Designing a minibinder for a YceI family protein from Ekhidna sp.

Target sequence: MALYIRVVLLLFITNSAYAQLHFHPERSSMKITGTSSLHDWEMTVNEFNVTGVITHTQVQNLKATIKAKSMESGKSIMDDKAYDAVQADDYPEIIFSAKTLQISGNSIVGKGNLVIGGESRVIDLDAVIVKSGTEMQIQGKVPLKMSDFNITPPTAMFGTLKTGDEVVIHYDIFLTK

Starting binder sequence: QHVTEEQRQEFLKEAAFILDPYEEATAAVARTGSAEDIRILQSVQKWVAIAYGLGRKYGIKIN

All structures and changes in binding described here are computed predictions, not measurements.

The first step changes D to Q at position 20, in the binder's first helix, where the aspartate only grazes the target's K75. The edit is predicted to be harmless but brings no gain, so the starting design remains the baseline. Q20 has no lasting contact with the target, which suggests that this charge contributes little in the starting design.

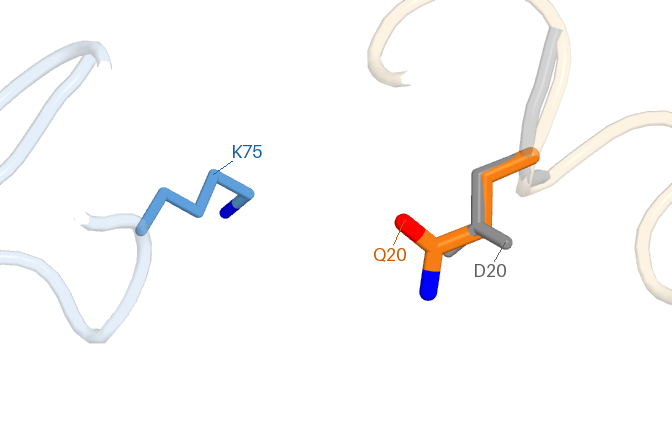
D to Q at binder position 20 beside target K75, with the old side chain gray, the new one orange and target residues blue. These views use one predicted model apiece and draw its polar contacts as dashes; the text follows the consensus of the predictions, so the two can differ.

The next step combines two edits in the second helix, W to Y at position 47 and Y to M at position 58. W47 lies against target S37, L38, T160 and L161, while Y58 rests on target F158. The pair is predicted to destabilize the complex severely and is dropped. The binder can no longer be placed reliably on the target. Shrinking one aromatic side chain and removing another may loosen both ends of the contact, but this step cannot separate their effects.

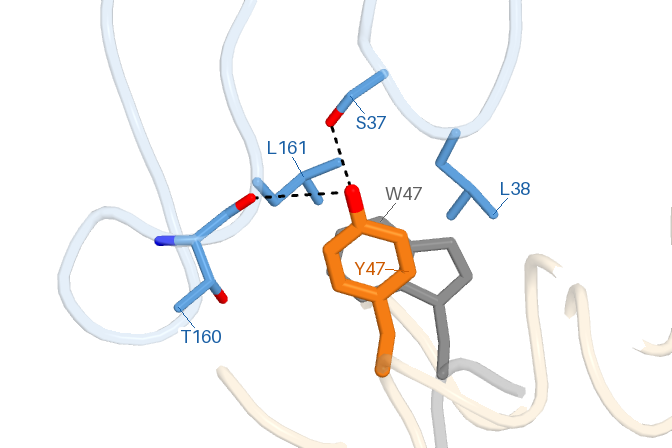
W to Y at position 47, with target S37, L38, T160 and L161.

In the first helix, F11 sits against M157 and F158 of a target loop. Changing F to M at position 11 is expected to reduce affinity, and F11 stays. The methionine reaches the same residues, so the contacts alone do not explain the loss. A broad, rigid ring may cover this hydrophobic patch better than a flexible chain.

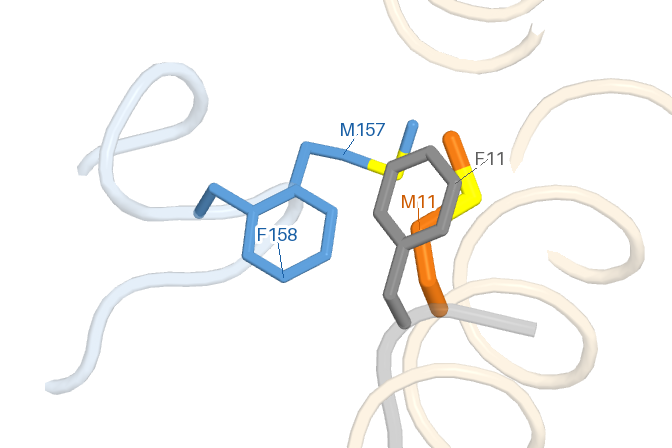
F to M at position 11, with target M157 and F158.

Two edits then arrive together, E to Q at position 10 and G to N at position 59. E10, in the first helix, forms a salt bridge with target K81, whereas G59, in the loop after the second helix, has no consistent target contact. This variant ranks better and becomes the baseline, with both edits carried forward. Q10 merely brushes target I77 and K81, and N59 stays clear of the target. The contacts do not account for the gain, and neither edit can be credited alone, though the E10 salt bridge appears dispensable.

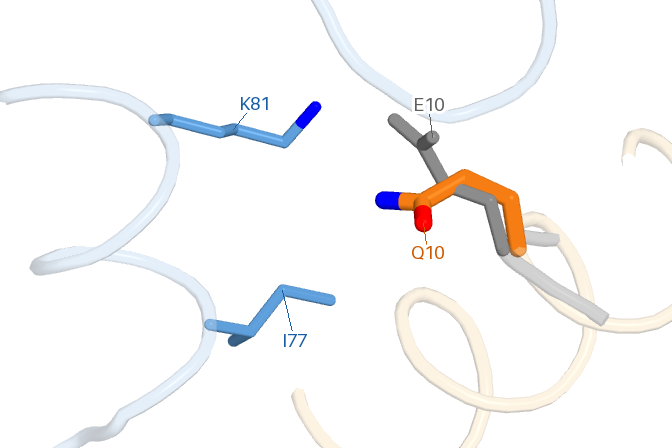
E to Q at position 10, with target I77 and K81.

The following step changes Y to S at position 58, where the tyrosine leans on target F158. It is predicted to be very damaging, and the baseline keeps Y58. No dependable binding arrangement emerges. Serine is small and polar, so it probably leaves F158 without the flat, nonpolar partner that the ring provides.

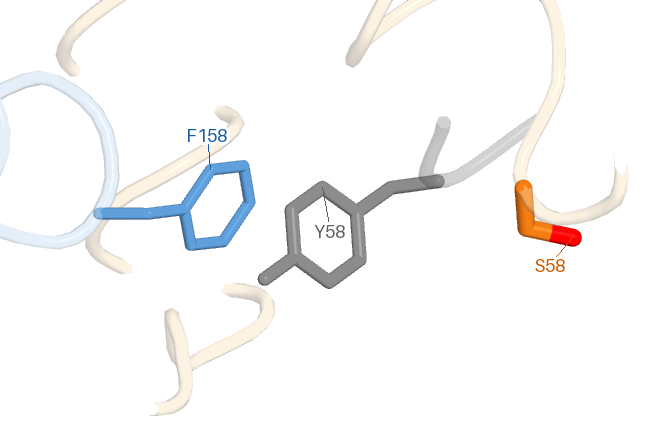
Y to S at position 58 near target F158, with the variant laid onto the earlier design's pose.

Next comes F to V at position 11, replacing the ring that contacts target M157 and F158. The design ranks worse and is set aside. V11 still touches both residues. Nearby, binder E14 gains contact with target M157 and binder F17 with target K81 and A156, while binder W47 loses a hydrogen bond to the backbone of target S37. Taken with the methionine result, this suggests that position 11 needs the size or shape of a ring as well as hydrophobicity.

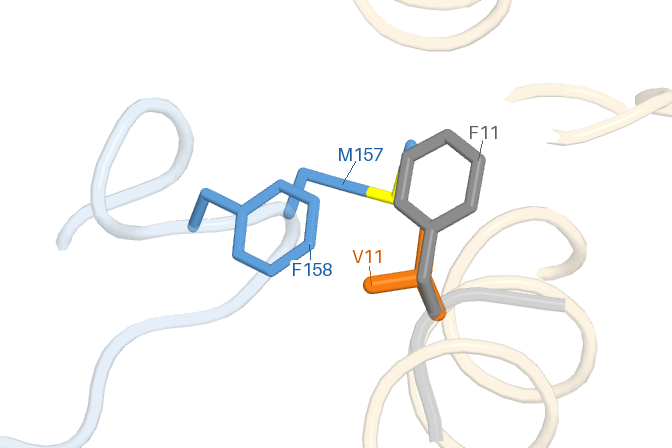
F to V at position 11, with target M157 and F158.

A51, in the second helix, is only just within reach of target M157. An edit from A to M at position 51 is predicted to stabilize the complex, and it joins the baseline. M51 now nestles against M157, probably filling space that alanine leaves open. The surroundings shift too: binder F17 gains target A156 and L161, and binder D20 settles against target K75. Binder I18 loses M157, and binder W47 gives up its hydrogen bond to target S37.

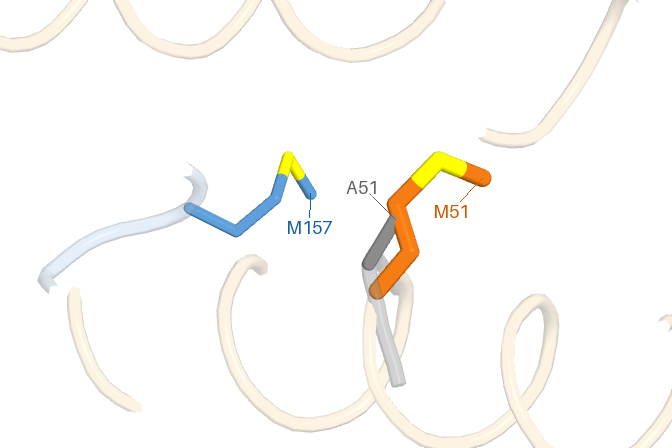
A to M at position 51, with target M157.

The next edit is A to D at position 16, a first-helix site in marginal contact with target K75. It is predicted to be tolerated, with no real gain, and is not kept. D16 hardly reaches K75 either, and binder E14 loses contact with target I77. The new negative charge seems too far from the lysine to pair with it.

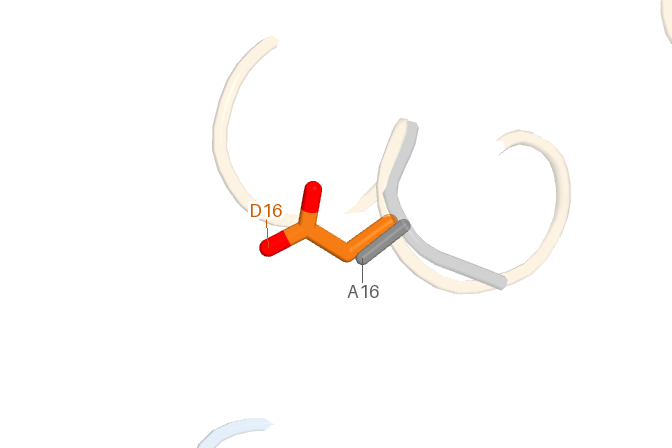
A to D at position 16, with no target residue close enough to be drawn.

Changing Y to F at position 58 removes the hydroxyl from the ring that meets target F158. The variant ranks about level with the baseline, which retains Y58. F58 keeps the same contact, so the useful part of the tyrosine is probably its aromatic ring.

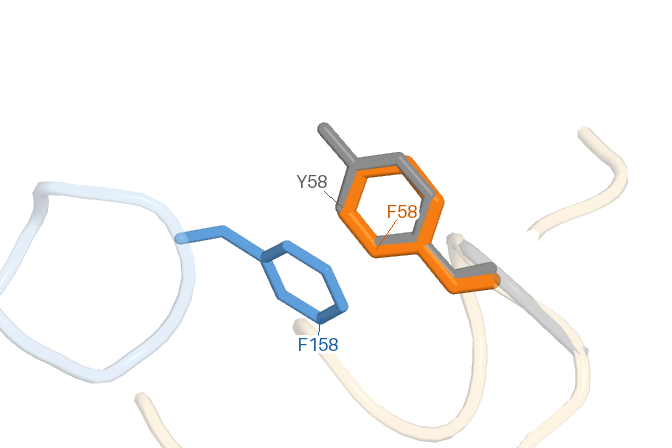
Y to F at position 58, with target F158.

Binder W47 spans two target loops, touching S37 and L38 in one and T160 and L161 in the other. The step from W to F at position 47 is expected to reduce affinity sharply and is discarded. F47 holds on to S37, L38 and L161 but loses T160, while binder I18 regains target M157. A single ring is probably too small to cover the surface that tryptophan's fused rings reach.

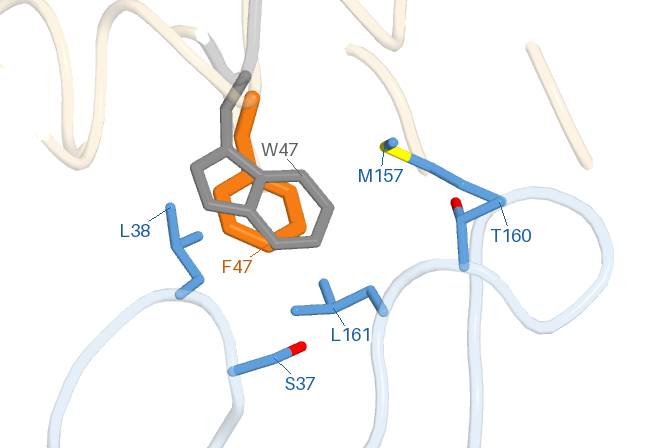
W to F at position 47, with target S37, L38, M157, T160 and L161.

Another step changes E to F at position 14, in the first helix. E14 lies against target I77, K81 and A156, forms a salt bridge with K81, and hydrogen-bonds to the backbone of M157. The edit is predicted to be highly harmful, so E14 stays. The binder's placement becomes uncertain. Phenylalanine can make neither polar interaction, and its bulk may also crowd the site.

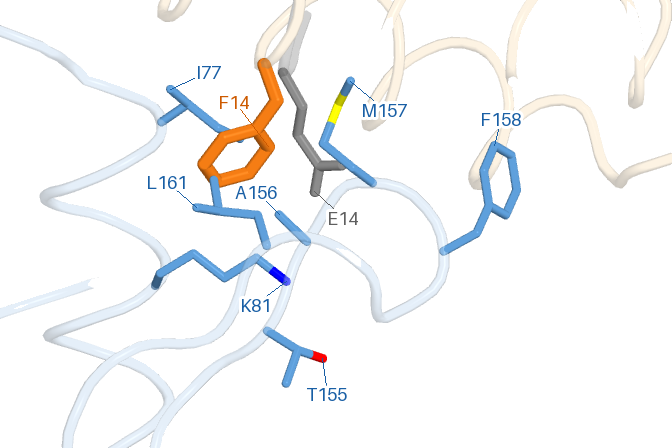
E to F at position 14, with target I77, K81, T155, A156, M157, F158 and L161.

The edit from W to Y at position 47 now comes by itself, again replacing the side chain that touches target S37, L38, T160 and L161. It is predicted to destabilize the complex and is not adopted. Y47 keeps S37, L38 and L161 and hydrogen-bonds to the S37 backbone, while binder I18 picks up target L161 and binder I50 picks up target T160. Like phenylalanine, tyrosine falls short of T160, but the hydrogen bond and neighboring contacts may explain its milder loss. The earlier pairing with methionine at position 58 fares much worse, hinting that the methionine adds harm, although the baselines differ.

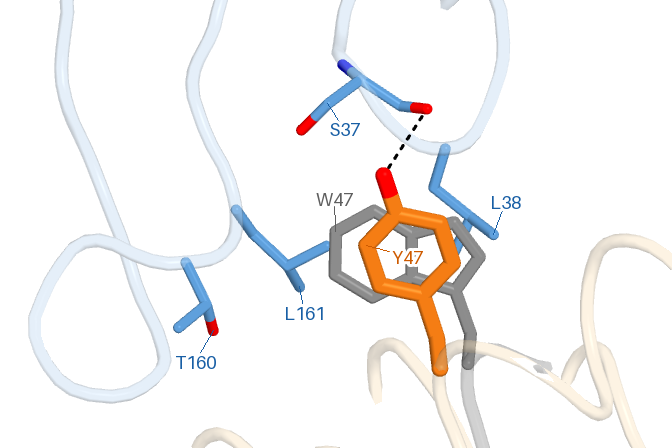
W to Y at position 47, with target S37, L38, T160 and L161.

Back at the tyrosine beside target F158, the next edit is Y to T at position 58. This variant ranks far worse, leaving the baseline unchanged. As with serine, the prediction finds no trustworthy position for the binder. Threonine's extra methyl group seems a poor substitute for a ring.

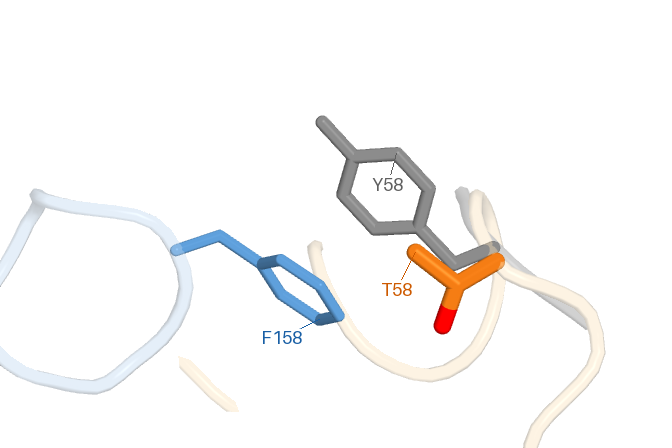
Y to T at position 58 near target F158, with the variant laid onto the earlier design's pose.

A change from Y to I at position 58 puts a branched, hydrophobic side chain in place of the ring on target F158. A large drop in affinity is expected, and the edit is dropped. I58 does touch F158, but binder I60 no longer does. Since phenylalanine is the only tested replacement that holds up here, the site appears to need an aromatic shape, and hydrophobicity alone is not enough.

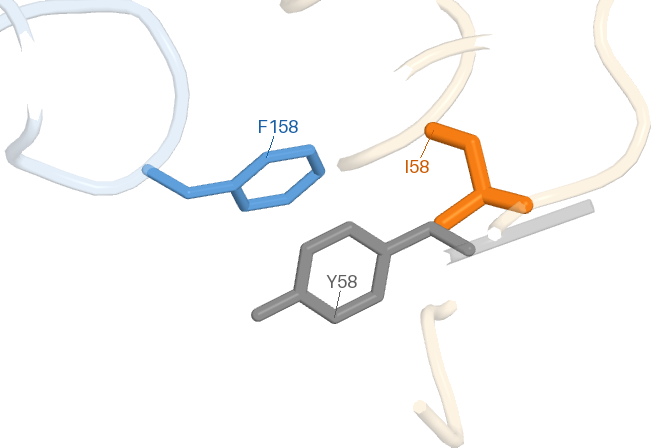
Y to I at position 58, with target F158.

The next step changes A to P at position 16, where the alanine skims target K75. The edit is predicted to be harmless, though no improvement, and A16 is retained. P16 remains at the fringe of K75, and binder E14 again loses target I77. Proline often strains a helix, yet both it and aspartate leave the prediction about the same, suggesting that binding depends little on this side chain.

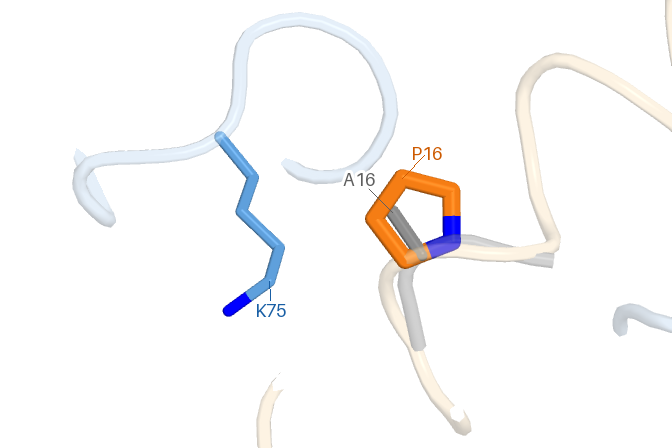
A to P at position 16, with target K75.

Further along the first helix, P21 makes only faint contact with target L38 and H39. Changing P to E at position 21 is predicted to be advantageous, and this variant becomes the baseline. E21 hydrogen-bonds to H39 and forms a salt bridge with target K75, which also gains a salt bridge from binder E24. Binder F17 and I18 move onto target L38, with F17 leaving target A156 and L161. Binder D20 no longer lies snugly against K75, but the two are paired by charge. The gain plausibly comes from acidic side chains gathering around the lysine, and removing a proline may also let the helix sit better.

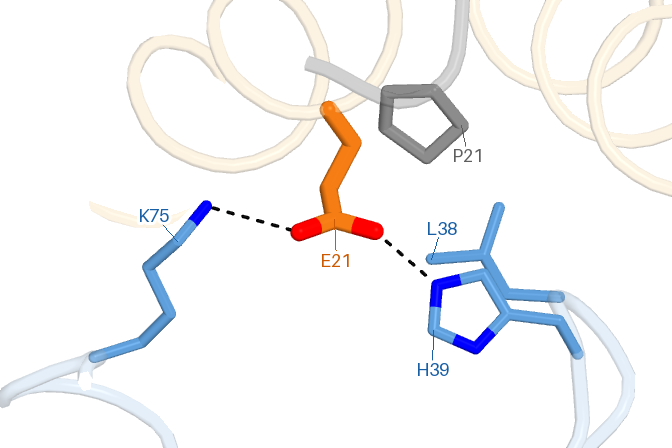
P to E at position 21, with target L38, H39 and K75.

An edit from E to R at position 14 reverses the charge of the residue that pairs with target K81, bonds to the backbone of target M157, and touches target I77 and A156. It is predicted to be severely damaging and is not carried forward. The model cannot settle on a bound arrangement. Arginine would be expected to repel K81 and cannot accept a hydrogen bond as glutamate does. Together with the phenylalanine result, this points to a need for the carboxylate.

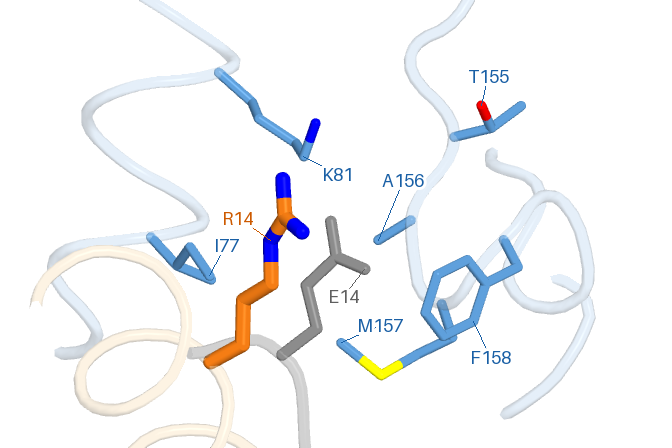
E to R at position 14, with target I77, K81, T155, A156, M157 and F158.

Binder F17, in the first helix, lies among target L38, K75, I77 and M78. With a change from F to P at position 17, the design ranks far worse, so F17 stays. P17 touches only K75. Binder E21 draws closer to target H39 and K75, but binder I18 loses L38, and binder D20 and E24 lose their salt bridges to K75. Removing the ring probably uncovers a hydrophobic patch, and proline may also distort the helix that presents those acidic residues.

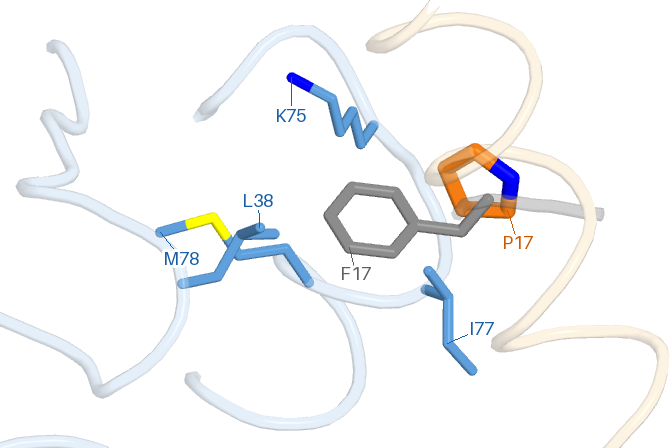
F to P at position 17, with target L38, K75, I77 and M78.

The best design overall is the baseline carrying E to Q at position 10, P to E at position 21, A to M at position 51 and G to N at position 59. It ranks far better than the starting design, and its interface is predicted with confidence.

Final binder sequence: QHVTEEQRQQFLKEAAFILDEYEEATAAVARTGSAEDIRILQSVQKWVAIMYGLGRKYNIKIN

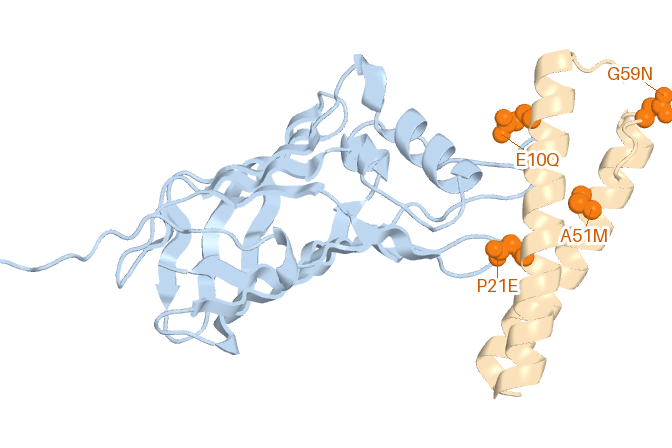
The whole final complex, with the target pale blue, the binder pale orange and side chains that differ from the start as orange spheres.

For this target, the predictions favor broad hydrophobic cover of the loop bearing M157 and F158. On the binder, that means phenylalanine at position 11, methionine over alanine at 51, and tyrosine or phenylalanine at 58. Binder V3, L54 and I60 also contact this patch but are untested. Tryptophan is preferred at position 47, where it bridges target S37 and L38 to T160 and L161, and phenylalanine suits position 17, against target L38, I77 and M78.

The favored polar contacts are acidic side chains facing the target's lysines. Binder E14 pairs with target K81 and bonds to the M157 backbone, while binder E21 meets target H39 and joins binder D20 and E24 around target K75. Position 16 appears permissive, and the salt bridge from position 10 seems unnecessary. The predictions argue against nonaromatic residues at 11 or 58, smaller rings at 47, an aromatic or positive residue at 14, and proline at 17.